Researcher: The surface this nanobody covers is a mostly helical face of a bacteriophage protein from Burkholderiaceae. The target sequence is: MLPNRLNSRIADVICQTIAEERSAADTTSPAWRERCEVAQVAMFTDSDRRIFLSSIAHRRGEAAANALEQSADALRTQAIFKLARKPS

The starting nanobody is: QVQLQESGGGLVQAGDSLRLSCTTSGSTSIVKAHGWFRQAPGEEREFGASILRNGIAAYADSVKGRFTISRDNAKNTVYLQMNSLKAEDTAVYYCAAARFPGGNRDLVEYYWGQGTQVTVSS

Backbone model:
Amino acid sequence: MLPNRLNSRIADVICQTIAEERSAADTTSPAWRERCEVAQVAMFTDSDRRIFLSSIAHRRGEAAANALEQSADALRTQAIFKLARKPS
Amino acid sequence: QVQLQESGGGLVQAGDSLRLSCTTSGSTSIVKAHGWFRQAPGEEREFGASILRNGIAAYADSVKGRFTISRDNAKNTVYLQMNSLKAEDTAVYYCAAARFPGGNRDLVEYYWGQGTQVTVSS
Repeated sequence: MLPNRLNSRIADVICQTIAEERSAADTTSPAWRERCEVAQVAMFTDSDRRIFLSSIAHRRGEAAANALEQSADALRTQAIFKLARKPS
Repeated sequence: QVQLQESGGGLVQAGDSLRLSCTTSGSTSIVKAHGWFRQAPGEEREFGASILRNGIAAYADSVKGRFTISRDNAKNTVYLQMNSLKAEDTAVYYCAAARFPGGNRDLVEYYWGQGTQVTVSS
């Protein structure tokens, strides 16, 4: 189905982005672990994302959930634009 | 509908700065994100930078640290500040906008400007 196909392509771009970042990152750092969490959230469907972020808000507070959501939205939007095509 | 108009392109010297503008008209409230792309002659379109309505930005590695995307919601305008320009930045620069129908992150509609030429001479 087209929506599933687009989401799969977006997830592939996100995974490639993270893989490129991994090669230059300290993968033992808290910053890297946070980046991986951002990528995970960026790849979720709307329902999975909502459930996950609600759990984060409960466990770590609303500010943490909001920051994570904003970072994930930026990463996902970048991936969406990398897939963009001009209409012709 | 949504229309995009780029401006600010031109001929500059390497090391110079240039600011591009992208003004959005029409149904501006439905636009959730803007992006800047570029296309050099004979090359595929390349993502440069994006900005969400709330101001969060992302950048391609090739321009990170030199380009800054920003927005002025009152003017419905997104800017691309390009510093330390190099000859390889020569391209037609396109503004793009995205909406997500019904708030569904799996569906996207894109709107494109006509492009503005940036030429960087050495």

How do they meet?

Modeller: Numbering each chain sequentially, without an antibody scheme, the binder's framework and CDR loops surround target Phe81. CDR2 lies along the target helix from Gln70 to Gln78, while CDR3 reaches target Ile80, Ala84 and a charged patch of Asp46, Arg49 and Arg76. All structures and outcomes here are computed from the modelled interface, not measured. Each trial mutates the incumbent, the best binder so far.

Researcher: Does Ile56 to Val with Tyr110 to Arg give better affinity than the starting design has?

Modeller: No, poorer predicted affinity, with no reliable placement on the target. Ile56 touches target Gln70. Tyr110 lies against target Ile80, Phe81 and Ala84 and hydrogen bonds to the Ile80 backbone. A charge probably suits that nonpolar patch badly, though either mutation could be responsible.

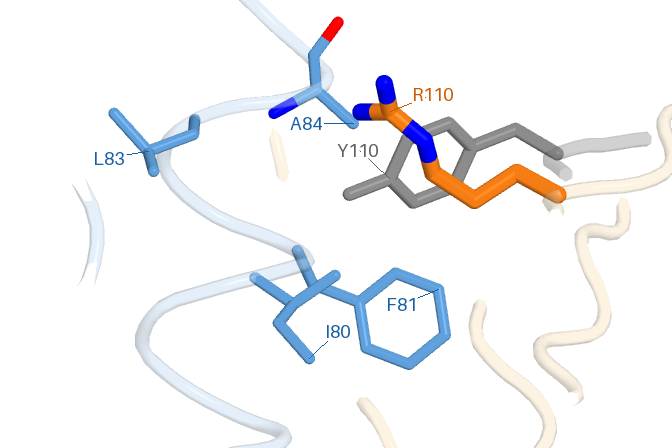
Tyr110 to Arg beside target Ile80, Phe81, Leu83 and Ala84, with the old side chain gray, the new one orange and target residues blue. Throughout, dashed lines are the polar contacts of just the one model drawn; the discussion ignores those that don't recur across predictions.

Researcher: Could Leu107 to Ser with Tyr110 to Ala give a tighter hold?

Modeller: No, a looser predicted hold, and the binding position becomes uncertain. Leu107 only grazes target Leu6, so losing the ring that covers target Ile80 and Phe81 seems the likelier cause.

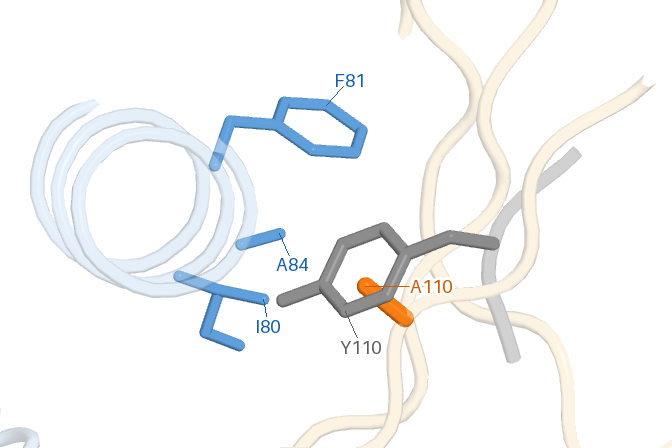
Tyr110 to Ala beside target Ile80, Phe81 and Ala84.

Researcher: Does Gly35 to Lys with Asn54 to Tyr leave binding unchanged?

Modeller: No, predicted binding goes down, without a dependable complex. Asn54 has no lasting target contact, but Gly35 borders target Phe81, where a long, charged side chain may not fit.

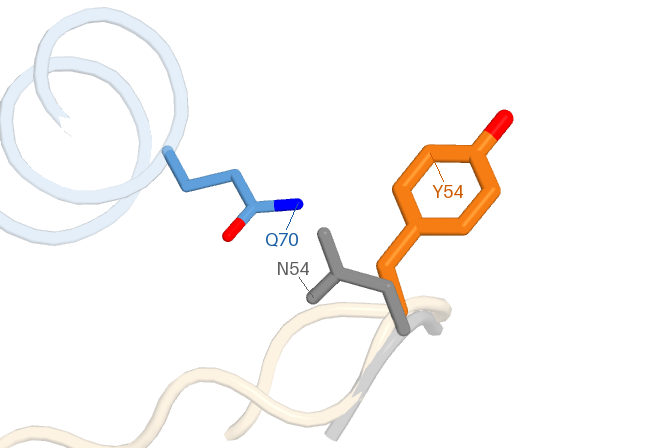
Asn54 to Tyr, overlaid on the earlier design's pose, near target Gln70.

Researcher: Does Ala97 to Trp with Phe100 to Val improve affinity?

Modeller: No, modelled affinity is poorer and the placement unclear. Ala97 skims target Phe81, and Phe100 rests on target Ile80. Tryptophan might crowd the site, or valine might fall short of Ile80.

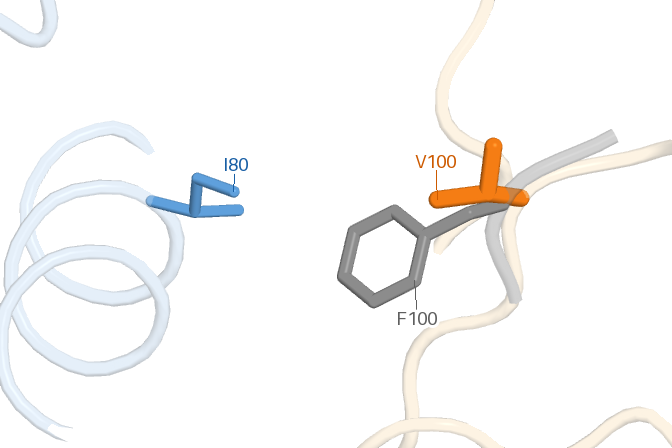
Phe100 to Val, overlaid on the earlier design's pose, near target Ile80.

Researcher: Could Gly35 to Met with Tyr110 to Ile tighten the hold?

Modeller: No, the expected hold is looser, with no trustworthy arrangement. Both new side chains are hydrophobic, so shape may be the trouble: methionine adds bulk near target Phe81, and branched isoleucine replaces a flat ring.

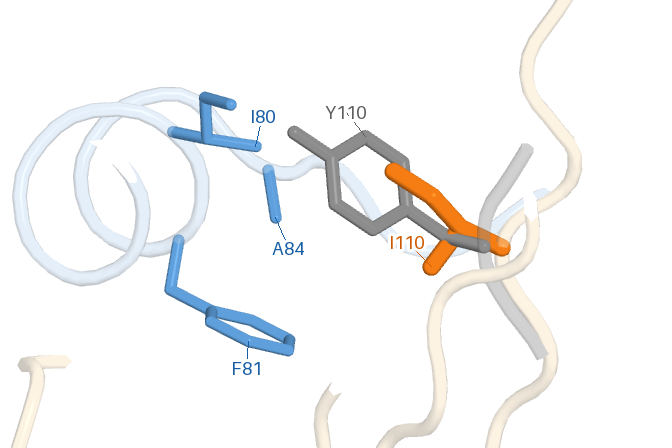
Tyr110 to Ile, overlaid on the earlier design's pose, near target Ile80, Phe81 and Ala84.

Researcher: Does Tyr59 to Ser leave binding unchanged?

Modeller: Yes, essentially unchanged in the prediction. Either residue only brushes target Gln78, so the ring appears to contribute little.

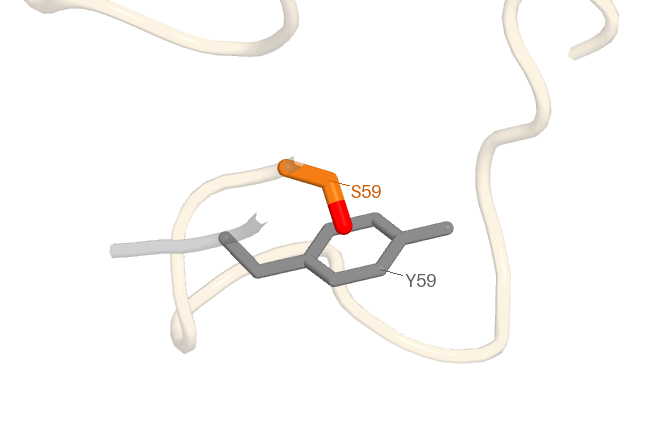
Tyr59 to Ser, with no target residue close enough to be drawn.

Researcher: Does Leu52 to Met give better affinity?

Modeller: No, about equal predicted affinity. Methionine keeps leucine's contacts with target Asp73 and Thr77 and adds Ala74, without evident benefit.

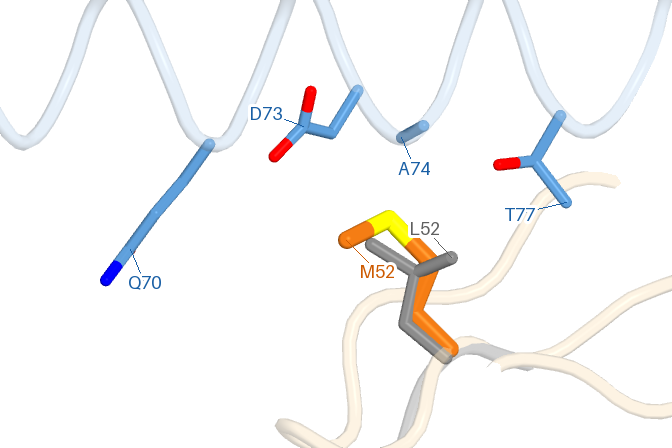
Leu52 to Met beside target Gln70, Asp73, Ala74 and Thr77.

Researcher: Could Asp106 to Thr give a tighter hold?

Modeller: No, the modelled hold stays similar. Threonine gives up the salt bridge to target Arg76, keeps touching target Asn7 and reaches Thr45. Binder Arg105 also no longer sits close to the like charge of Arg76, which may offset the loss.

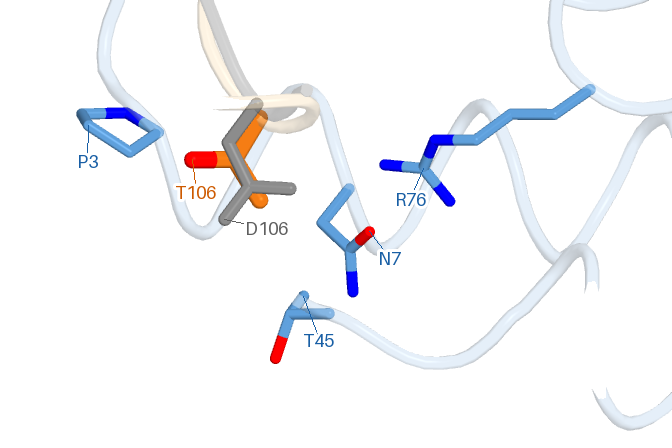
Asp106 to Thr beside target Pro3, Asn7, Thr45 and Arg76.

Researcher: Does Leu52 to Trp with Tyr110 to Leu leave binding unchanged?

Modeller: No, computed binding falls, and the binder cannot be placed with confidence. Tryptophan may be too bulky against target Asp73 and Thr77, while leucine cannot make tyrosine's hydrogen bond. This pair cannot separate the effects.

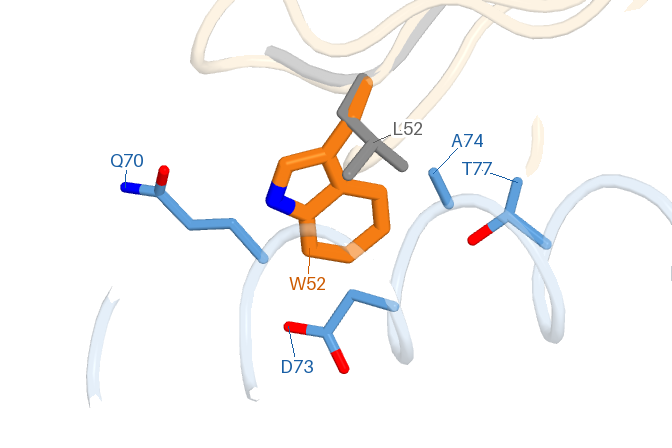
Leu52 to Trp, overlaid on the earlier design's pose, near target Gln70, Asp73, Ala74 and Thr77.

Researcher: Does Tyr110 to His alone give better affinity?

Modeller: No, poorer predicted affinity, with no convincing complex. Here position 110 is isolated. Histidine keeps a ring, but a smaller, more polar one, which presumably suits target Ile80, Phe81 and Ala84 less well.

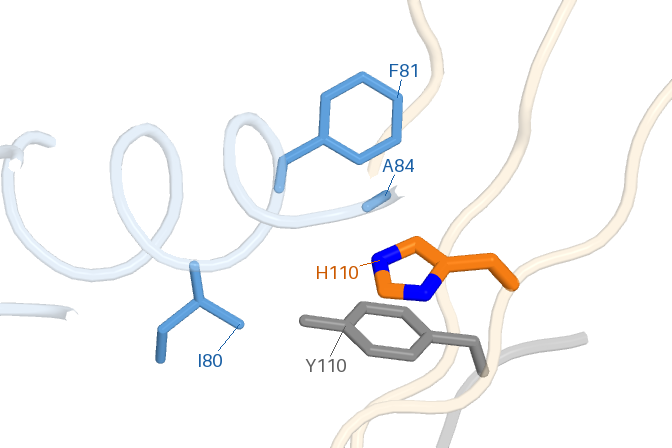
Tyr110 to His beside target Ile80, Phe81 and Ala84.

Researcher: Could Leu52 to Ser with Arg105 to Ser tighten the hold?

Modeller: No, the predicted hold stays similar, so the starting design remains the incumbent. Ser52 just grazes target Thr77. Ser105 loses arginine's salt bridge to target Asp46, and binder Asp106 loses its own to target Arg76. Removing repulsion from target Arg49 and Arg76 may compensate.

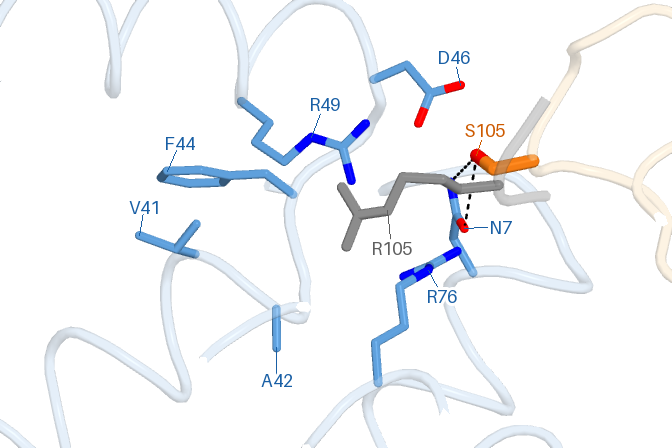
Arg105 to Ser near target Asn7, Asp46, Arg49 and Arg76.

Researcher: Does Lys32 to His with Tyr110 to Phe leave binding unchanged?

Modeller: No, predicted binding goes up greatly, and both mutations enter the incumbent. His32 touches target Asp73, whereas lysine had no stable contact. Phe110 loses the hydrogen bond but still covers target Ile80, Phe81 and Ala84, suggesting that nonpolar contact matters more than the hydroxyl. Binder Phe37 also reaches target Ala84. Neither mutation can take sole credit.

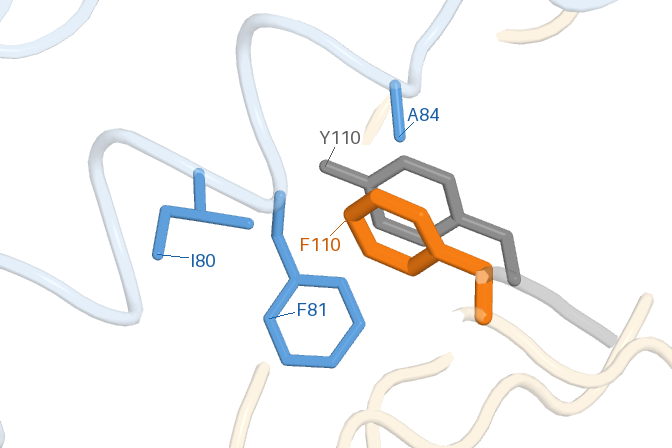
Tyr110 to Phe beside target Ile80, Phe81 and Ala84.

Researcher: Does Arg105 to Tyr with Asp106 to Lys give better affinity than this incumbent has?

Modeller: No, far poorer predicted affinity, and no reliable placement. In the incumbent, Arg105 forms a salt bridge with target Asp73, and Asp106 hydrogen bonds to the backbone of target Asp46. Both positions tolerated small polar residues earlier, so the trouble may be tyrosine's bulk or lysine's charge near target Arg49 and Arg76.

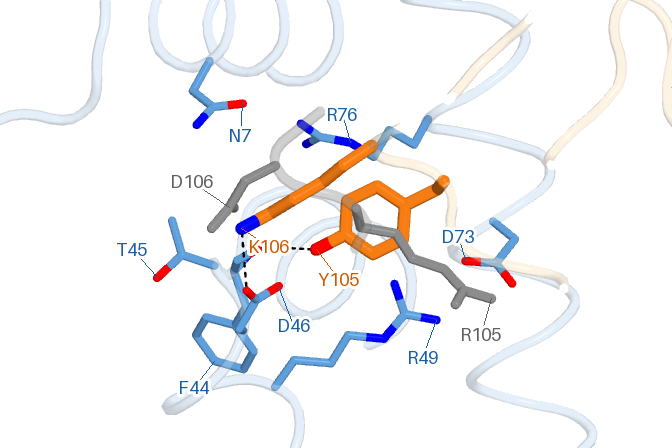
Arg105 to Tyr and Asp106 to Lys near target Thr45, Asp46, Arg49, Asp73 and Arg76.

Researcher: Could Leu107 to Asn give a tighter hold?

Modeller: No, a looser modelled hold. Leucine only skims target Pro3, and asparagine target Leu6, so direct contact explains little. Binder Asn104 and Arg105 no longer nestle against target Asp46, and binder Phe37 leaves target Ala84, although Asp106 regains its bridge to target Arg76. Leucine may help shape the loop.

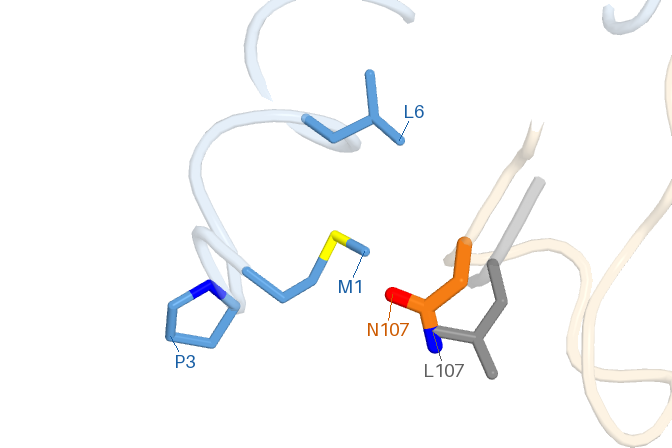
Leu107 to Asn near target Met1, Pro3 and Leu6.

Researcher: Does Ala98 to Leu leave binding unchanged?

Modeller: No, computed binding goes up, and Leu98 joins the incumbent. Alanine touches target Phe81, while leucine reaches Ile80 too, probably filling spare room over this hydrophobic pair. Binder Val108 also gains contact with target Leu6.

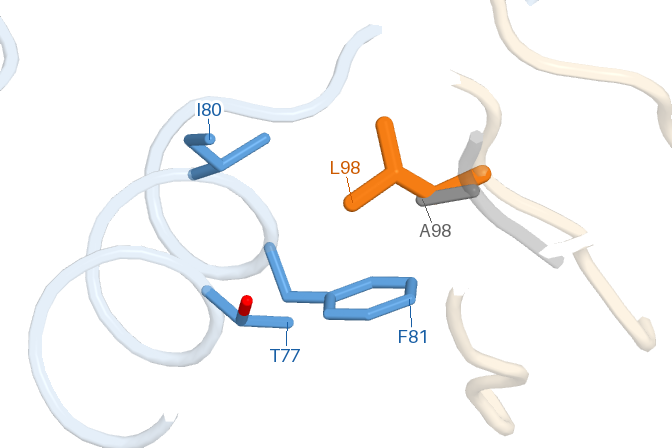
Ala98 to Leu beside target Thr77, Ile80 and Phe81.

Researcher: Does Leu52 to Phe with Phe110 to Leu give better affinity?

Modeller: Yes, better predicted affinity, and both are carried forward. Phe52 extends leucine's contact with target Ala74 and Thr77 to Gln70 and Asp73, while Leu110 keeps only target Phe81. Binder Ala33 and Phe100 now meet target Thr77, though His32 loses a hydrogen bond to it, and Arg105 gains a salt bridge to target Glu69. The credit is shared, but Leu110, which fared poorly alongside Trp52, is workable in this setting.

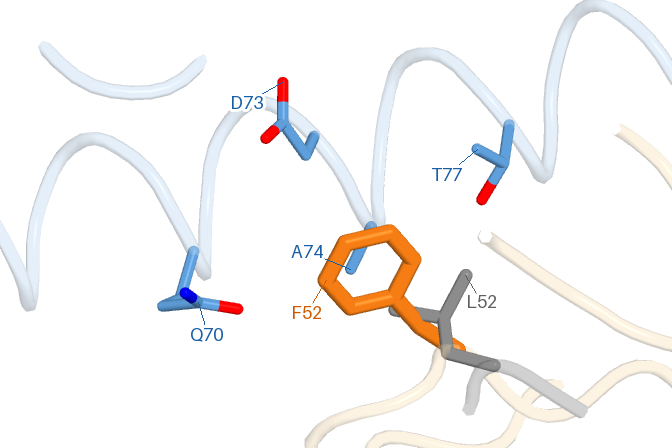
Leu52 to Phe beside target Gln70, Asp73, Ala74 and Thr77.

Researcher: Could Ala33 to Tyr with Leu110 to Tyr tighten the hold?

Modeller: No, the expected hold is far looser. Tyr33 touches target Thr77 and Phe81 as alanine does, and Tyr110 adds target Ala84. However, binder Phe47 and Ser50 lose target Phe81, while Ala96 and Trp112 gain it. The added bulk may push Phe81 out of its seat.

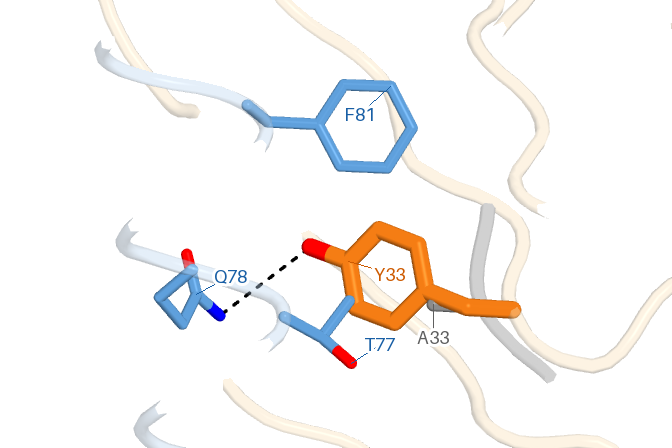
Ala33 to Tyr beside target Thr77, Gln78 and Phe81.

Researcher: Does Phe52 to Gln with Ile56 to Gln leave binding unchanged?

Modeller: Yes, about unchanged in the prediction, so neither is kept. Gln52 loses target Gln70 and Asp73 but hydrogen bonds to Thr77, and Gln56 has weaker contact with target Ala74. Binder Ser50 and Asn54 gain hydrogen bonds to target Gln78 and Gln70 respectively. Polar bonds seem to make up for lost packing.

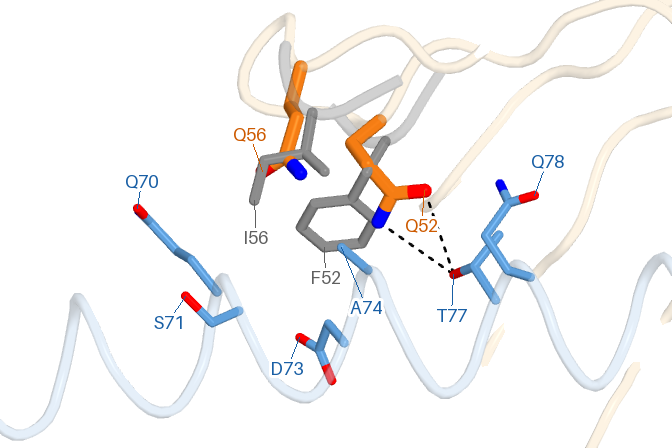
Phe52 to Gln and Ile56 to Gln near target Gln70, Asp73, Ala74, Thr77 and Gln78.

Researcher: Which design is best overall?

Modeller: The incumbent with His32, Phe52, Leu98 and Leu110, which has a confidently modelled interface and far better predicted binding than the start. Its sequence is: QVQLQESGGGLVQAGDSLRLSCTTSGSTSIVHAHGWFRQAPGEEREFGASIFRNGIAAYADSVKGRFTISRDNAKNTVYLQMNSLKAEDTAVYYCAALRFPGGNRDLVELYWGQGTQVTVSS

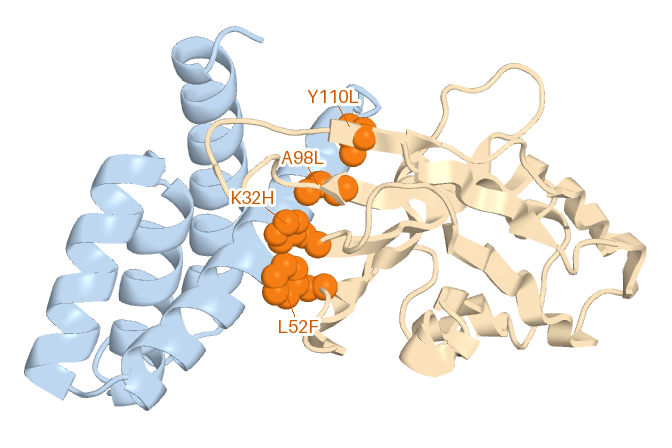
The final complex, with the target pale blue, the binder pale orange and side chains that differ from the start as orange spheres.

Researcher: What does this target want from a binder?

Modeller: The predictions favor a snug, largely nonpolar enclosure for target Phe81, built from binder Ala33, Phe37, Phe47, Ser50, Leu98 and Leu110, with Leu98, Phe100 and Val108 covering target Ile80. Leucine at 98 is the clearest single gain. Position 110 does best with phenylalanine or leucine, depending on its partners, and poorly with histidine. His32 belongs to the largest gain, though its share is unknown.

Along the helix from target Gln70 to Thr77, binder position 52 is more forgiving, taking phenylalanine or, paired with Gln56, a hydrogen-bonding glutamine. The charged patch appears less demanding about individual salt bridges, but the predictions favor keeping Leu107 and avoiding Tyr105 with Lys106. They also caution against bulk at binder positions 33, 35 and 97 and a charged or tiny side chain at 110, although those mutations all come in pairs.